Biochemist: The target is a nuclear transport factor 2 family protein from a Thermoplasmatota archaeon: MQHTTKSETVLMAFERYIDAFNNCDLEEIKRQLNVDVEIQFNGAIASQGRDTIIPDYDSDFKIGKQVEVTRGPVIQDNGETVDVDVTLVATTPGIEVVQLDVVYKYDVSSMTQVRHIIDNVKKLSS

The starting design is an 82-residue minibinder: SEAELFKTAVRNARQVVELFEDKGPENEERARDLERAEARLVISEADAAALNFTDEELREKKAEVEYHAEPLAKVLAKIYRV

Backbone model:
Amino acid sequence: MQHTTKSETVLMAFERYIDAFNNCDLEEIKRQLNVDVEIQFNGAIASQGRDTIIPDYDSDFKIGKQVEVTRGPVIQDNGETVDVDVTLVATTPGIEVVQLDVVYKYDVSSMTQVRHIIDNVKKLSS
Amino acid sequence: SEAELFKTAVRNARQVVELFEDKGPENEERARDLERAEARLVISEADAAALNFTDEELREKKAEVEYHAEPLAKVLAKIYRV
């Protein structure tokens, strides 16, 4: 019987997270977010706490935002976390298309995201 | 090096300022913060180009850049976080 590695488990969770976002599955998003999740944006701590950011996901769903992985995922086990390094293209119909780099840091014991590190946001069209 | 860390902080803050300018007047108070942050970025880039600062001075200028960029980054993260 094959054992699933930490990296394989995190990759599967991340794929479910992206599918959940694109299907407006807020319950799966909540399940994957650590209660103390931290959002970093261009080197700044921008937000802390799952309850603080959940309304923003709901807003994304209402405007029809969709996301596609265009680079990676690159998985890296750093001992403390397993990191998912991606480039995403986020499309908000009728509004904009943006590209961004994100590192999602997973705590494997809880299988939740403890940190999003967002960099290099670039407008592709608007 | 402290010079490279400072240049990274300035680049990060400039990207924040540029992204924020496209978000319209509903963030008018933040738009004024944006104008102040942009002005400080220009000053800080000129200072860094001179390359005459000690490491401690560069850390202080980096902290100033980050302090002024942070409120704008908070607004932008609500928009762009996925």

Where do they meet?

Structural biologist: Binder helices 1 and 3 flank the target's Phe41, on a strand, while the binder's tail reaches hydrophobic side chains and the acidic Asp56 and Asp60. Nothing here has been made or tested; structures and binding effects alike are predictions.

Biochemist: Assess whether V16I+K74Q+L76R damages predicted binding.

Structural biologist: It does, severely, and the binder cannot be placed reliably. Its Val16 and Leu76 lay against target Phe41, and Lys74 against target Ala46. Arginine probably suits that greasy ring poorly, but the substitutions aren't separated.

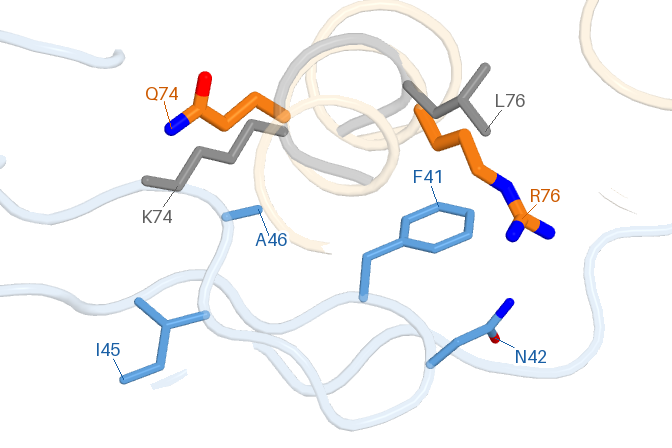
L76R and K74Q near target Phe41 and Ala46, with old side chains gray, new ones orange and target residues blue. These views use one predicted model apiece and draw its polar contacts as dashes; the discussion ignores those that don't recur across predictions.

Biochemist: Does Y80Q cost us anything in predicted binding?

Structural biologist: Yes, a great deal, leaving no trustworthy pose. In the binder's tail, Tyr80 touches target Phe41, Val98 and Val121. A polar glutamine presumably cannot replace its broad aromatic surface.

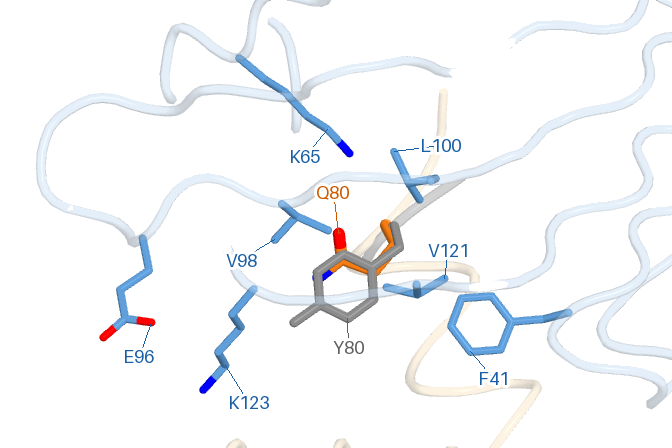
Y80Q near target Phe41, Val98 and Val121.

Biochemist: Does E70W compromise modelled recognition?

Structural biologist: Yes, badly. Glu70, on binder helix 3, grazed target Ala44 and Ile45; tryptophan finds no lasting contact. Helix 1 also rearranges around target Asn42, and binder Arg11 pairs with target Asp119, so the bulky ring may disturb the seating.

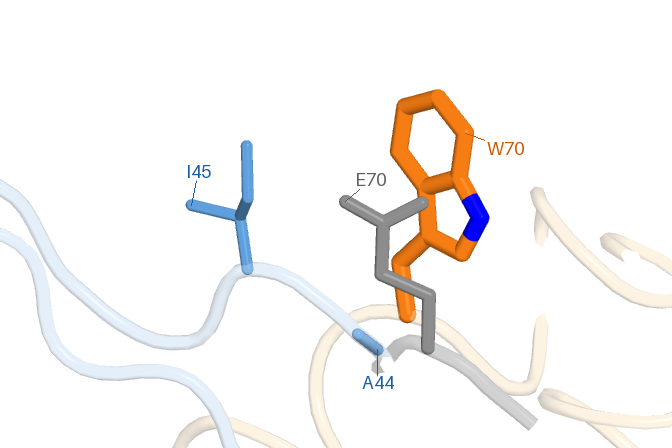
E70W beside target Ala44 and Ile45.

Biochemist: Q15L+A73I+K78N: keep or toss?

Structural biologist: Toss; predicted binding worsens. Binder Ile73 adds target Ala44 to its Phe41 contact, but Leu15 loses the hydrogen bond to target Asn42, and Asn78 the salt bridge to target Asp56. Those polar losses may outweigh the added packing.

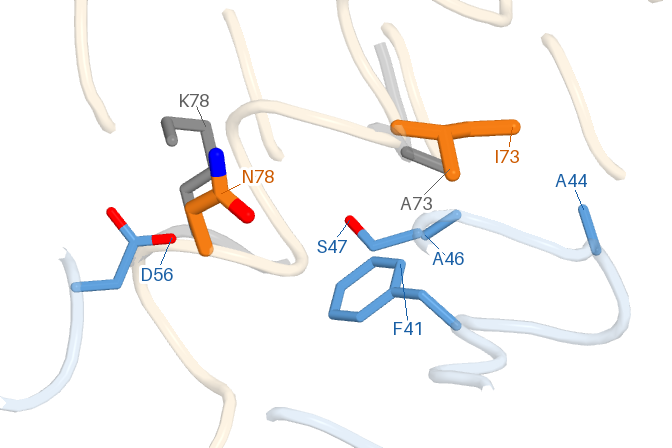
A73I and K78N with target Phe41, Ala44 and Asp56.

Biochemist: Is the predicted effect of R30E on affinity positive, negative or null?

Structural biologist: Strongly positive, making this the running best. Neither residue, on binder helix 2, steadily touches the target. Binder Arg81 gains target Ile39, and binder Lys23 no longer sits close to the like-charged target Lys123. Eased repulsion could help, but these contacts hardly explain so large a gain.

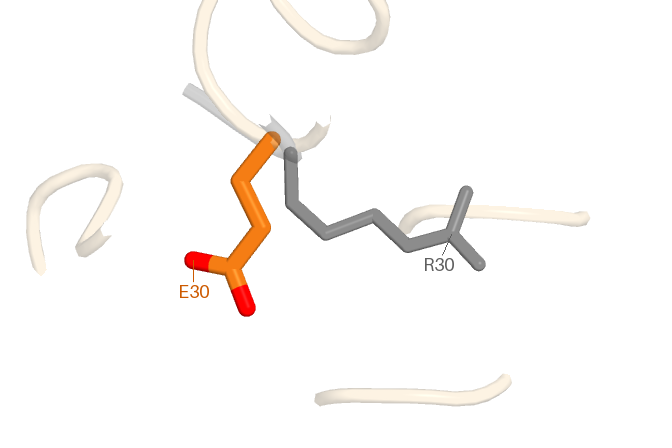
R30E, with no target residue close enough to draw.

Biochemist: Assess whether V82W damages modelled binding.

Structural biologist: It does, heavily; the pose becomes uncertain. The binder's terminal Val82 nestles among target Phe21, Val67 and Leu88, its backbone hydrogen-bonded to target Tyr17 and Tyr104. Tryptophan is probably too big for that pocket.

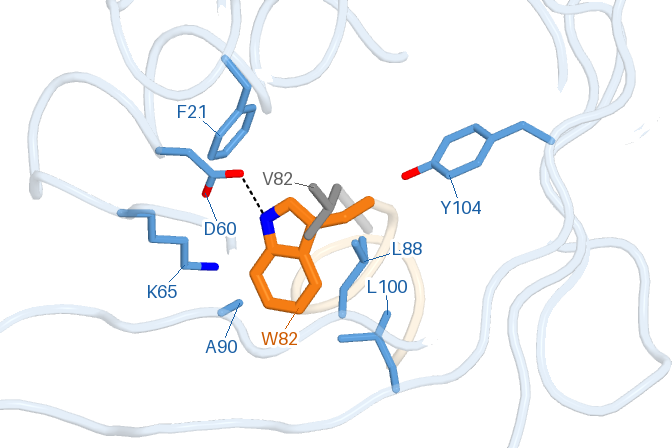
V82W among target Phe21, Leu88 and Tyr104.

Biochemist: Is Y67E expected to cost us any binding?

Structural biologist: Yes, a lot, with no dependable placement. Tyr67, on binder helix 3, had no persistent target contact, so the interface offers no explanation. It may support the binder's own fold.

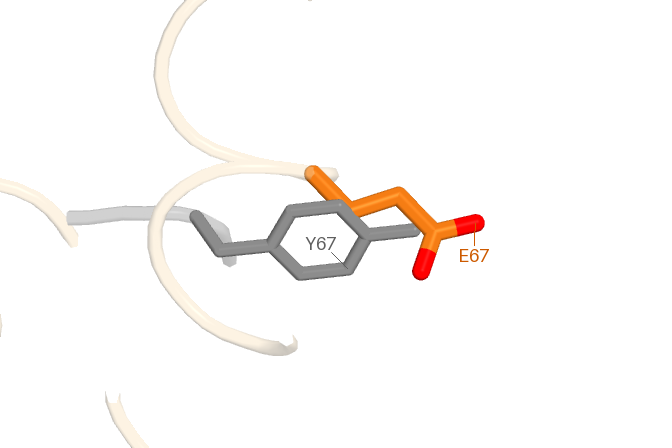
Y67E, with no target residue within drawing range.

Biochemist: Does A73S compromise predicted recognition?

Structural biologist: Yes, sharply, and no convincing complex emerges. Ala73, on binder helix 3, rests against target Phe41. Serine adds just a hydroxyl, which suggests this snug spot dislikes polarity.

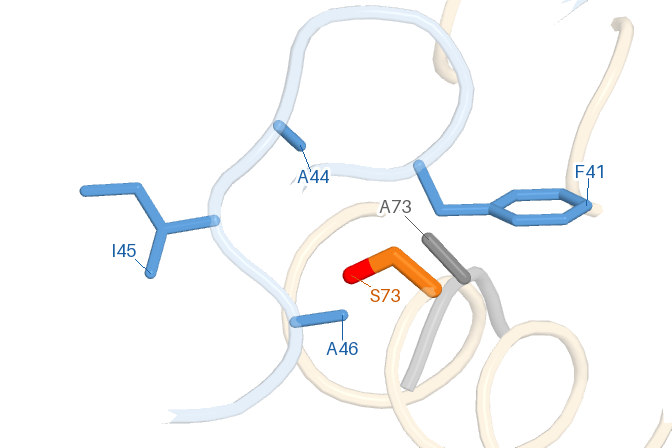
A73S beside target Phe41 and Ala44.

Biochemist: E70Q+A73Q+R81D: keep or toss?

Structural biologist: Toss; computed binding falls. Binder Gln70 still brushes target Ile45, and Gln73 trades packing against target Phe41 for a hydrogen bond to its backbone. Binder Asp81 hydrogen-bonds to target His116 but gives up arginine's bonds to target Asp56 and Asp60. An acid likely suits that acidic patch poorly, though it isn't tried alone.

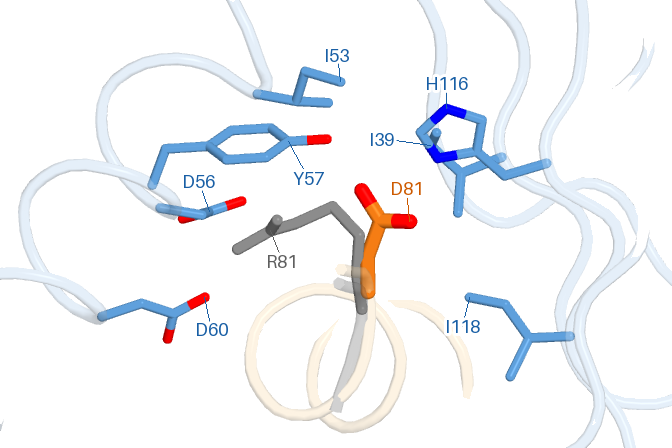
R81D with target Asp56, Asp60 and His116.

Biochemist: Is V16I+A73G+K74E positive, negative or null for predicted affinity?

Structural biologist: Strongly negative, with the docking unresolved. Glycine removes the binder methyl that met target Phe41 and may loosen helix 3. The other substitutions alter side chains touching target Phe41, Asn42 and Ala46, so blame can't be assigned.

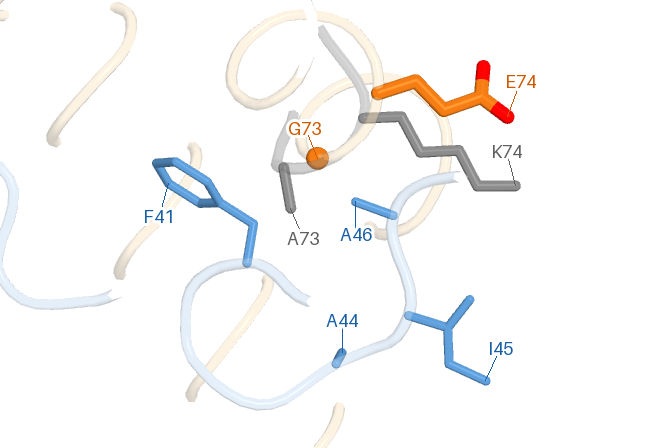
A73G and K74E near target Phe41 and Ala46.

Biochemist: Assess whether A46P+A69L+A77V damages predicted binding.

Structural biologist: It doesn't; binding improves, and this becomes the running best, retaining R30E. On binder helix 3, Val77 reaches target Ile39 and Ala46 as well as Phe41, and Leu69 picks up target Ala44. Binder Pro46 stays off the interface, while Arg81 sheds some packing and nears target Lys65. Fuller hydrophobic coverage of the strands is plausibly the benefit, but the credit belongs to the set.

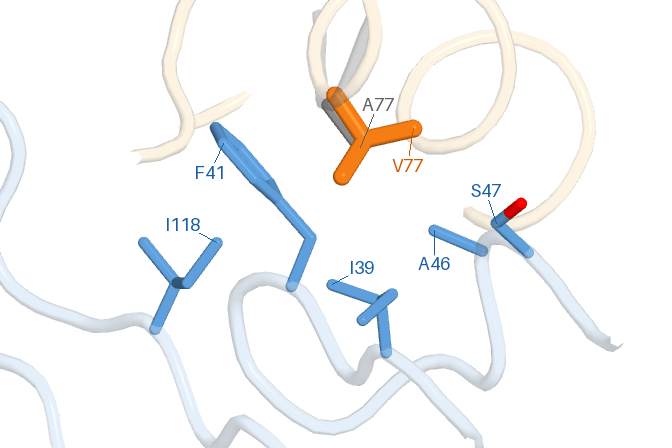
A77V against target Ile39, Phe41 and Ala46.

Biochemist: Does N12K+A73S+R81H cost us anything in modelled binding?

Structural biologist: Yes, substantially. Binder Lys12 gains a salt bridge to target Asp119 but loses a hydrogen bond to target Asn42. Binder His81 holds target Asp60 by a hydrogen bond instead of a salt bridge. Ser73 still meets target Phe41, yet is suspect given its earlier showing alone.

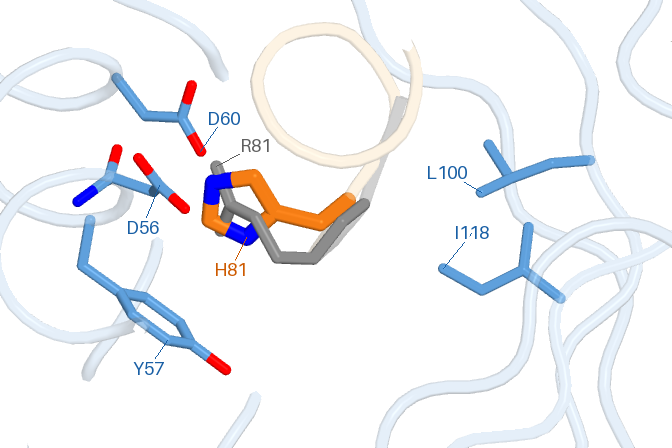
R81H with target Asp56, Tyr57 and Asp60.

Biochemist: Does R40V compromise predicted recognition?

Structural biologist: Yes, greatly, although neither residue, on binder helix 2, maintains target contact. Helix 1 gains contacts through Thr8 and Arg11, but Asn12 loses hydrogen bonds to target Asn42, and Val16 leaves target Phe41. The effect looks indirect, perhaps through the fold.

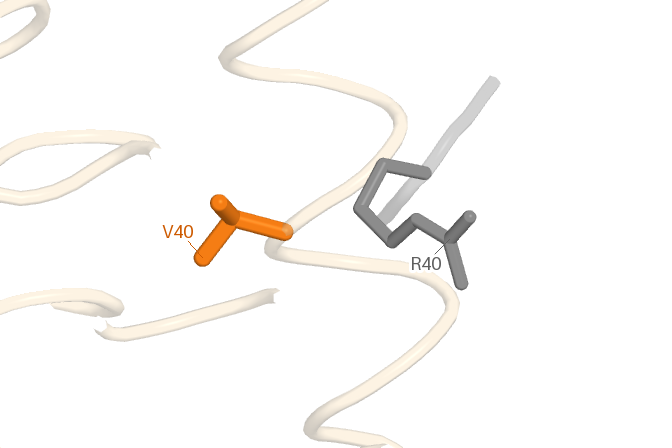
R40V, with the old binder laid onto the new pose and no target residue near enough to draw.

Biochemist: Q15L+E70R+R81L: keep or toss?

Structural biologist: Toss; predicted binding is far worse. Binder Leu15 swaps the hydrogen bond to target Asn42 for contact with Phe41, and Arg70 only skims target Ile45. Binder Leu81 meets target Ile39, Ile53 and Tyr57 but abandons Asp56 and Asp60. Again, new packing apparently fails to repay lost polar bonds.

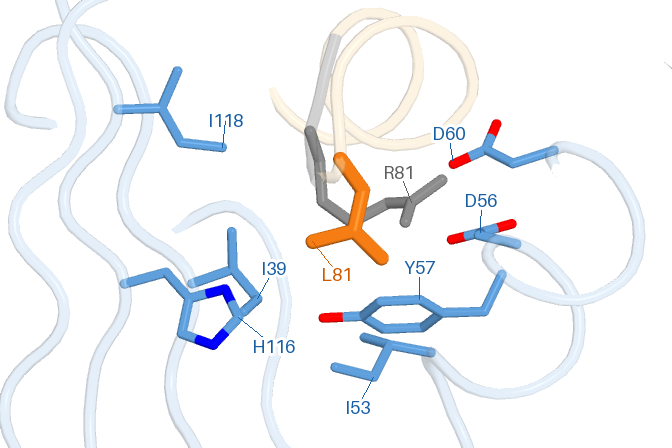
R81L among target Ile39, Ile53, Tyr57 and Asp60.

Biochemist: Is E4A+A13L+E70L positive, negative or null for computed affinity?

Structural biologist: Positive, so all three join the running best. Binder Ala4 and Leu13, on helix 1, make no sustained target contact, and Leu70 grazes target Ala44 and Ile45 as glutamate did. Binder Gln15 gains a hydrogen bond to target Asn120, while Asn12 loses one to target Asn42 and Leu69 leaves target Ala44. The contacts don't settle why it improves.

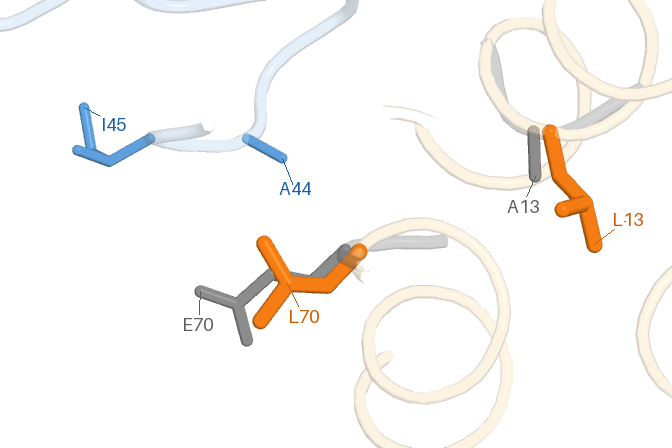
E70L and A13L, shown with target Ala44 and Ile45.

Biochemist: Assess whether A73N damages predicted binding.

Structural biologist: It does, markedly. Binder Asn73 keeps contact with target Phe41 and adds hydrogen bonds to the backbone of Phe41 and Ala44. However, binder Gln15 loses target Asn42 and Asn120, and Val16 loses Phe41. The larger, polar side chain may win its bonds by displacing helix 1.

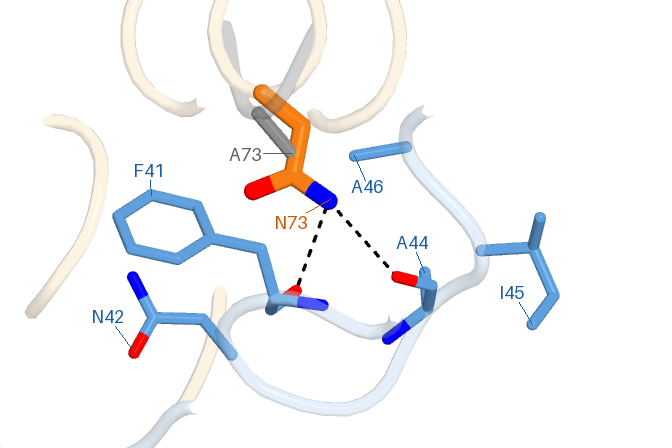
A73N with target Phe41, Asn42 and Ala44.

Biochemist: Which candidate is best overall?

Structural biologist: The one combining R30E, A46P+A69L+A77V and E4A+A13L+E70L, predicted to bind far better than the start, with a confidently modelled interface: SEAALFKTAVRNLRQVVELFEDKGPENEEEARDLERAEARLVISEPDAAALNFTDEELREKKAEVEYHLLPLAKVLVKIYRV

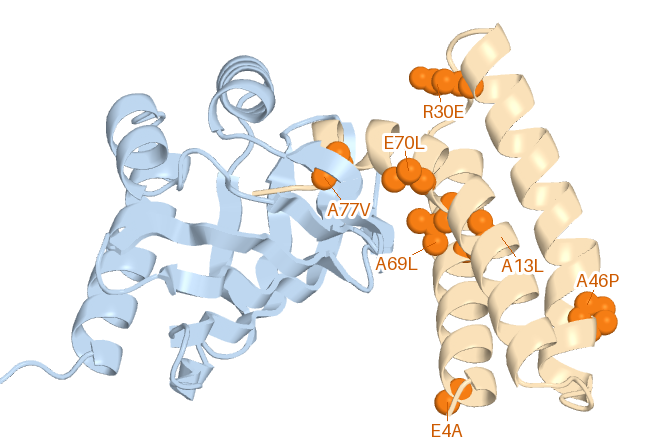
The final complex, with the target pale blue, the binder pale orange and side chains that differ from the start as orange spheres.

Biochemist: What does this target want from a binder?

Structural biologist: The predictions favor a hydrophobic collar around target Phe41, made of binder Val16, Leu19, Ala73, Leu76, Val77 and the aromatic Tyr80. Position 73 does best small and nonpolar: every candidate replacing its alanine fares worse. At the tail, they favor a compact Val82 in the pocket lined by target Phe21, Val67 and Leu88.

Around that core, they favor amides at binder 12 and 15 for target Asn42, positive charges at 78 and 81 for target Asp56 and Asp60, and the acidic Asp22 facing target Lys123. That evidence is softer, since these positions change only in combinations or not at all.

They disfavor polar replacements in the collar, tryptophan at binder 70 or 82, and trading polar bonds for extra packing. Even away from the interface, they favor glutamate at binder 30 and keeping Arg40 and Tyr67.